# Side-chain swaps in a nanobody against DOPA 4,5-dioxygenase

The target is DOPA 4,5-dioxygenase from Dipodascaceae: MKDNKPGPNFNANFISYDIHTYYNQNYEGSRQEAKALYDKLVEDFSDEIAKGELNVYDLVDEPAGIHPIGMWEIDFKSPELFSRLVPWYQWNHGNLSVLVHPFSSKGARADHTNHALWIGDRVNLIKDKL

The starting nanobody, numbered sequentially along its chain, is: EVQLVESGGGVVQPGGSLRLSCVASRIPFRLDQVAWYRQTPGNQRDWLATIALATFIKYADSVKGRFTVSRDNAKNTVYLQMNSLRPEDTALYYCRDQQYDYWGQGTLVTVSS

Structure prediction before any mutation:
């Protein structure tokens, strides 16, 4: 029940963080690399996933919404997880592009642009859908 | 507003079995990442099991081997099969959607001889 009690958060304006991992769904090597990273994250953070501290979503093997290529995502509220996940992605992302962004009071456009951190090459998001 | 609804609780003798169900109050809300918890009076809710993604299933040590979580996607229902029940399994049982943090009101399980 950690989510139902007051606890540490990032700041008054940042509620949570999303991390997106992008891959080219048209190339088998890219899909395989994305699946491998996905499986490694699920294994390495299985306790946090089980207890709902880290949410993980299925690979989306086609463009959707603002995402111009395949991707998968996670979200979490804990600064402790931020401090573990960001270095984990920096070390493990290989050839894949990774977007780290908050969910904030400034809204989705700011969160995916001005507040965005990229690991690896930046992906050009479809911003008119923000 | 989405609420989860648990069902299947009741009174059972030690060694018995029950199957709990978890559904969403509104369609088309999909149950993707669901955890089961239980609570006794005066205590925090204890995590029991999680089913998520295509194949992620994990159990607390206290129930591993006796409880099985499963999902029927066609019915948008998550189950908790509880076998070899013990008096210490007596509790109010909750399901939780972890993506949106929705909870049910709980279903009572009483294991007594």
């Amino acid at each position: 029940m950690k989510d139902n009690k007051p606890g540490p958060n990032f700041n008054a304006n940042f509620i949570s963080y999303d991390i997106h991992t992008y891959y080219n769904q048209n190339y088998e090597g890219s899909r395989q690399e994305a699946k491998a990273l996905y499986d490694k994250l699920v294994e390495d953070f299985s306790d946090e996933i089980a207890k709902g501290e880290l949410n993980v979503y299925d690979l989306v093997d086609e463009p959707a919404g603002i995402h111009p290529i395949g991707m998968w995502e996670i979200d979490f509220k804990s600064p402790e997880l931020f401090s573990r996940l960001v270095p984990w992605y920096q070390w493990n992302h290989g050839n894949l592009s990774v977007l780290v962004h908050p969910f904030s009071s400034k809204g989705a456009r700011a969160d995916h642009t001005n507040h965005a951190l990229w690991i690896g090459d930046r992906v050009n998001l479809i911003k008119d859908k923000l | 507003e989405v609420q989860l609804v648990e069902s299947g609780g009741g009174v059972v003798q030690p060694g018995g079995s029950l199957r709990l169900s978890c559904v969403a109050s509104r369609i088309p809300f999909r149950l993707d990442q669901v955890a089961w918890y239980r609570q006794t009076p005066g205590n925090q809710r204890d995590w029991l099991a999680t089913i998520a993604l295509a194949t992620f299933i994990k159990y607390a040590d206290s129930v591993k081997g006796r409880f099985t979580v499963s999902r029927d996607n066609a019915k948008n229902t998550v189950y908790l099969q509880m076998n070899s029940l013990r008096p210490e399994d007596t509790a109010l049982y909750y399901c939780r959607d972890q993506q949106y943090d929705y909870w049910g009101q709980g279903t009572l399980v009483t294991v007594s001889s």

Every structure and binding effect described here is computed, not measured.

## Candidate 1: Q33N and R96Q

The nanobody's Q33 (CDR1) and R96 (CDR3) hydrogen-bond to the target backbone at V56 and K51, respectively. With Q33N and R96Q in place, the target is predicted to be engaged far worse than by the starting design. No reliable pose emerges. Both replacements are shorter and may not reach the backbone.

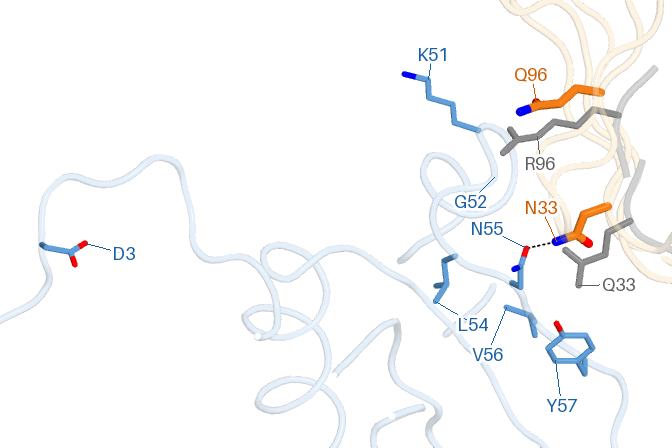
Q33N and R96Q near target K51 and V56, with old side chains gray, new ones orange and target residues blue, as in all the close-ups. Here and below, any dashes link polar atoms that lie close in one sampled model; the discussion ignores those that don't recur across predictions.

## Candidate 2: A35Y and A54H

A35 (CDR1) grazes target A50, and A54 (CDR2) grazes target D58. It seems from the modelling that the A35Y/A54H variant binds much less strongly than the working design, still the starting sequence. Its placement is uncertain. Rings may crowd spaces that suit a methyl group.

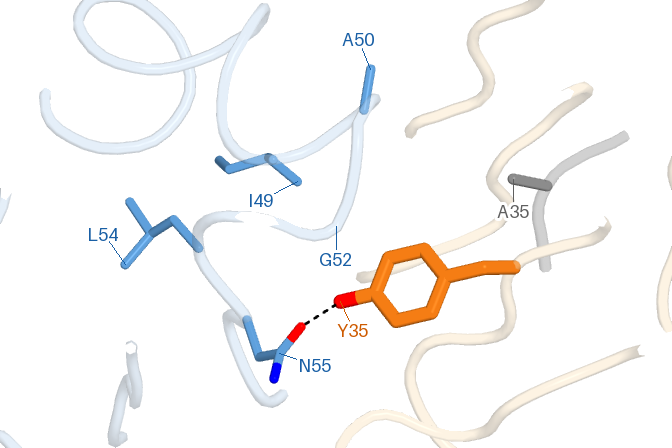
A35Y beside target I49, A50 and G52.

## Candidate 3: T50I and F56T

In CDR2, T50 packs against target A50 and hydrogen-bonds to its backbone, while F56 covers target V42, S46, I49 and A50. The T50I/F56T variant's computed binding is far weaker than the working design's. No dependable pose results. Isoleucine lacks the hydroxyl, and threonine probably cannot cover the helical patch as a phenyl ring does.

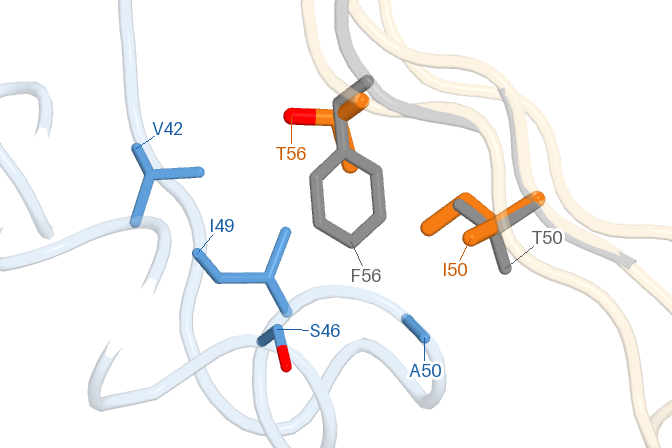
T50I and F56T superimposed on the working design, with target V42, S46, I49 and A50.

## Candidate 4: Q99A and D101E

In CDR3, Q99 rests on target Y57, and D101 lies near the like-charged target D3. The predicted affinity conferred by Q99A and D101E trails that of the working design. A99 only brushes target N55 and Y57, and E101 brushes target K77. Nanobody R96 and Q98 lose three backbone hydrogen bonds, while Q98 gains one to target A50. Reduced packing on Y57 may loosen the loop.

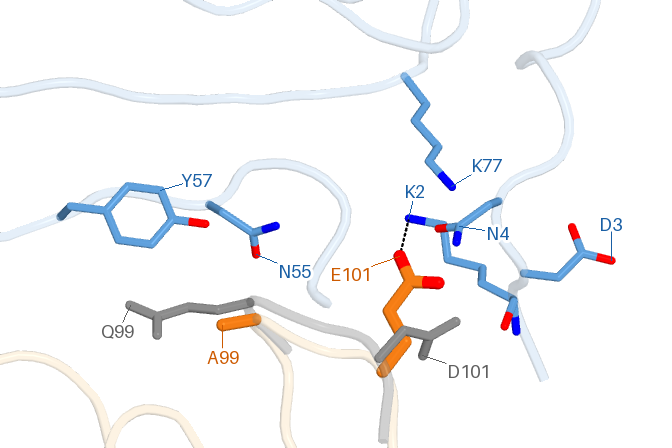
Q99A and D101E near target D3, N55, Y57 and K77.

## Candidate 5: L53H and Q99N

L53 (CDR2) lies against target V56 and Y57, and Q99 also leans on Y57. With L53H and Q99N in place, the target is predicted to be engaged better, and this becomes the working design.

H53 packs against and hydrogen-bonds to target Y38 and D58, while N99 hydrogen-bonds to Y57. Nanobody Q33 adds bonds to the target backbone at I49 and L54, and Q98 trades its bonds to target I49 and G52 for one to A50. The richer polar network plausibly helps, though neither swap is tested alone.

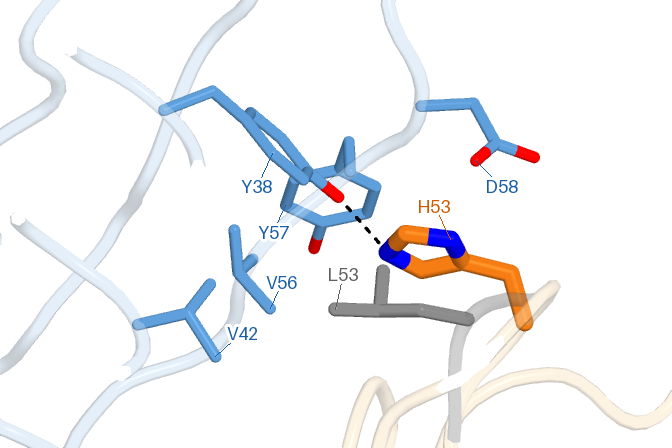
L53H among target Y38, V56, Y57 and D58.

## Candidate 6: F56Y and R96G

F56 covers the target helix from V42 to A50, and R96 bonds to the backbone of target K51. The F56Y/R96G variant seems, by prediction, to bind much less strongly than the working design. It finds no convincing pose. The added hydroxyl may fit poorly against the helix, or glycine may unsettle the base of CDR3.

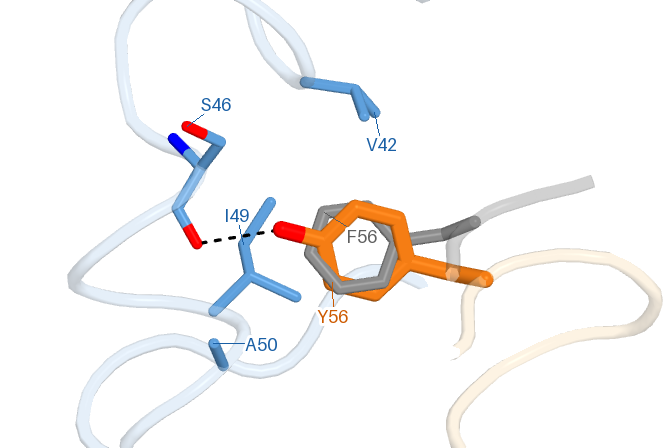
F56Y against target V42, S46, I49 and A50.

## Candidate 7: Q33I and N99E

Q33 now hydrogen-bonds to the target backbone at I49, L54 and V56, and N99 to target Y57. For Q33I/N99E, modelled binding is far weaker than the working design's. The pose is unresolved. Isoleucine cannot replace the amide's bonds, and glutamate may be unwelcome near an acidic stretch of the target.

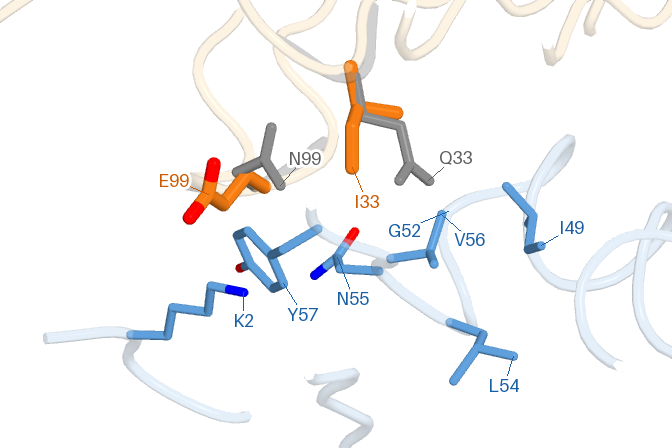
Q33I and N99E superimposed on the working design, with target I49, L54, V56 and Y57.

## Candidate 8: D32S and A35S

These CDR1 residues make only glancing contact, D32 with target Y57 and A35 with target A50. The expected affinity with D32S and A35S falls far below the working design's. No trustworthy pose appears, and such light contacts do not explain the loss.

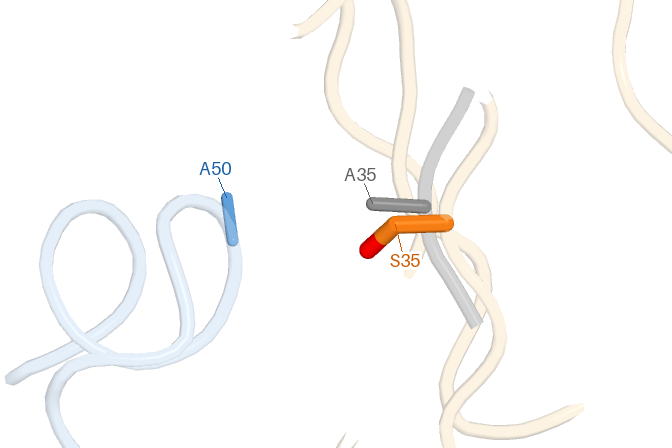
A35S beside target A50.

## Candidate 9: H53L and F56Y

H53 bonds to target Y38 and D58, while F56 sits on the target helix. With H53L and F56Y in place, predicted engagement is far worse than the working design's. Again the pose is uncertain. Leucine was compatible with the starting pose, so suspicion falls on F56Y, shared with candidate 6.

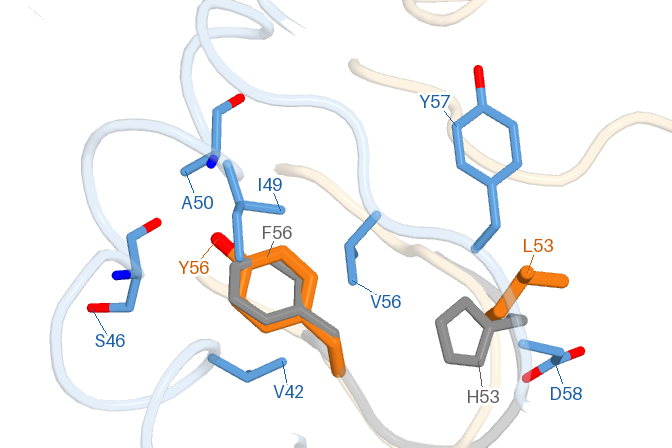
H53L and F56Y superimposed on the working design, with target V42, I49, Y57 and D58.

## Candidate 10: Q98Y and N99R

Q98 touches target G52 and hydrogen-bonds to target A50 and N55, while N99 bonds to target Y57. The Q98Y/N99R variant appears in the modelling to bind more strongly, and it becomes the working design.

Y98 keeps the A50 backbone bond and spreads over target A50, K51 and G52. R99 both bonds to Y57 and packs against it. The larger side chains probably add buried surface while preserving polar contacts. Nanobody R96 loses its bond to target K51, which therefore looks dispensable here.

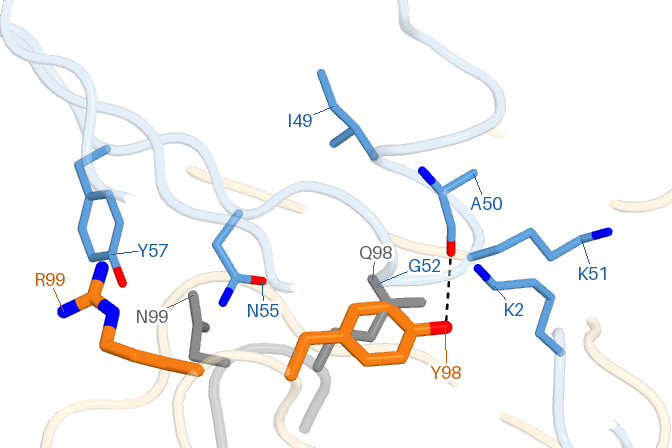
Q98Y and N99R near target A50, K51, G52 and Y57.

## Candidate 11: H53L and Y100G

H53 now lies along target V56, Y57 and D58, bonding to the V56 backbone. Y100 (CDR3) has no lasting target contact. Computed binding of the H53L/Y100G variant is stronger than the working design's, so both swaps are carried forward.

L53 packs against V56 and Y57, G100 makes no steady contact, and nanobody D32 comes near the like-charged target D58. These contacts do not explain the gain, although glycine might let CDR3 settle more comfortably.

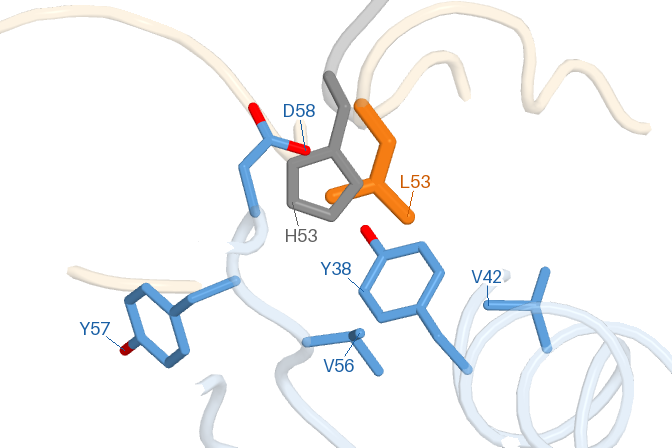
H53L beside target V56, Y57 and D58.

## Candidate 12: Y98D and R99S

Y98 covers target A50 to G52, bonding to the backbone of A50 and K51. R99 lies on target Y57 and bonds to the V56 backbone. The predicted affinity conferred by Y98D and R99S trails the working design's by a wide margin. No credible pose remains, probably because short side chains cannot span either patch.

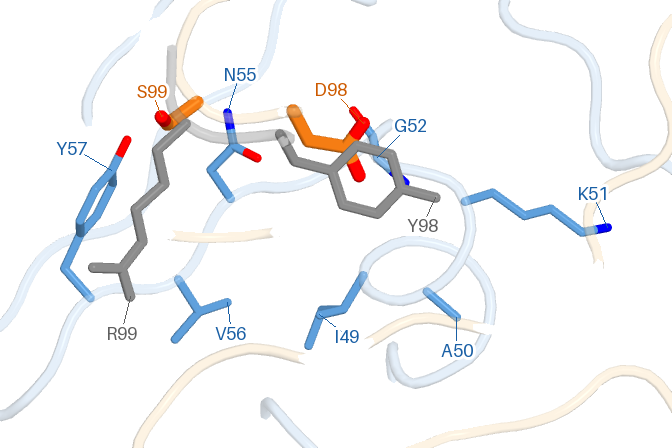
Y98D and R99S near target A50, K51, V56 and Y57.

## Candidate 13: D32Y and Q33H

D32 sits near target D58, and Q33 holds its three backbone bonds. With D32Y and Q33H in place, the target is expected to be engaged worse than by the working design. Y32 hydrogen-bonds to D58. H33 packs on target I49, keeps that backbone bond and adds a bond to target N55, but loses those to L54 and V56. That loss may outweigh relief of the charge repulsion.

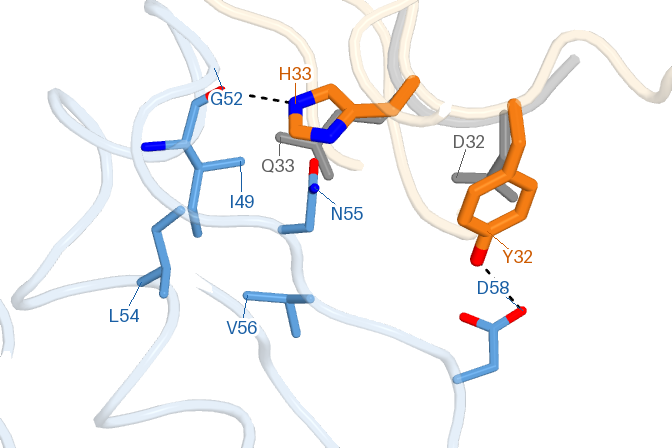
D32Y and Q33H near target I49, N55 and D58.

## Candidate 14: Y98L and R99W

Y98 and R99 each combine packing with backbone hydrogen bonds, around target A50 and Y57 respectively. The Y98L/R99W variant is predicted to bind much less strongly than the working design. L98 touches only target G52 and W99 only Y57, neither making a hydrogen bond. Nanobody Q33 loses two backbone bonds, though R96 regains its bond to target K51. Hydrophobic bulk alone seems insufficient.

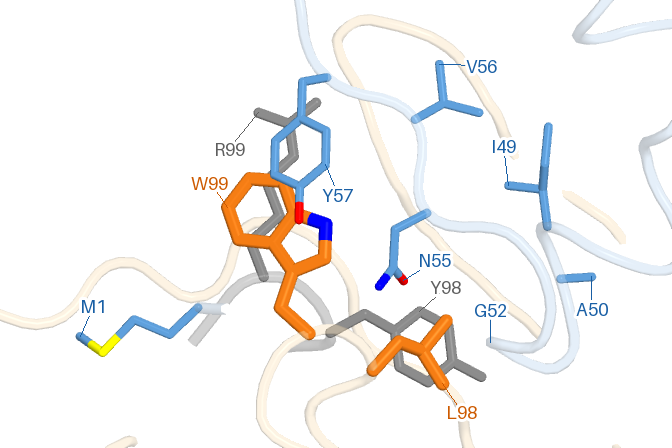
Y98L and R99W near target A50, G52 and Y57.

## Candidate 15: Q33R and Y98E

Q33 bonds to the target backbone at I49, L54 and V56, while Y98 covers target A50 to G52. Modelled binding of Q33R/Y98E is far weaker than the working design's. The nanobody adopts a different pose, with R33 on target Y57 and salt-bridged to target E73, and E98 skimming target N55 and Y57. The new ion pair apparently cannot replace the lost backbone bonds and ring packing.

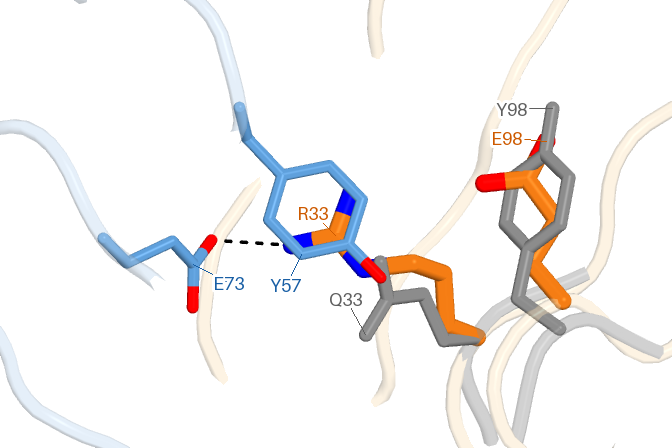
Q33R and Y98E with the two designs superimposed, showing target Y57 and E73.

## What the target asks of a binder

The best design is candidate 11: EVQLVESGGGVVQPGGSLRLSCVASRIPFRLDQVAWYRQTPGNQRDWLATIALATFIKYADSVKGRFTVSRDNAKNTVYLQMNSLRPEDTALYYCRDYRGDYWGQGTLVTVSS

It differs from the start by Q98Y, Q99R and Y100G, has a confidently modelled interface, and is predicted to bind far better.

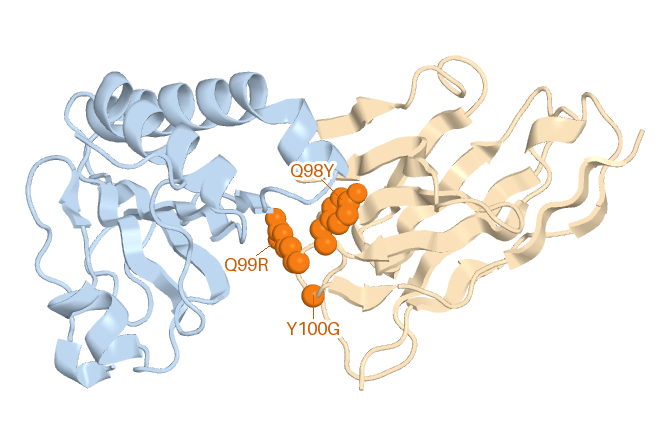
The final complex, with the target pale blue, the nanobody pale orange and changed side chains as orange spheres.

The predictions favor side chains that hydrogen-bond to the target's exposed backbone from I49 to V56, supported by packing on either side. On the nanobody, that means glutamine at 33, tyrosine at 98 over target A50 to G52, and arginine at 99 along target Y57. F56 covers the helix, T50 and framework W47 grip target A50, and K58 forms a salt bridge with target D47, although W47 and K58 are never varied. Position 53 accommodates leucine or histidine, and glycine suits 100.

Because swaps come in pairs, individual blame is uncertain. Still, the predictions argue against replacing nanobody Q33, A35 or F56, even conservatively, and against acidic, very small or purely hydrophobic side chains at 98 and 99.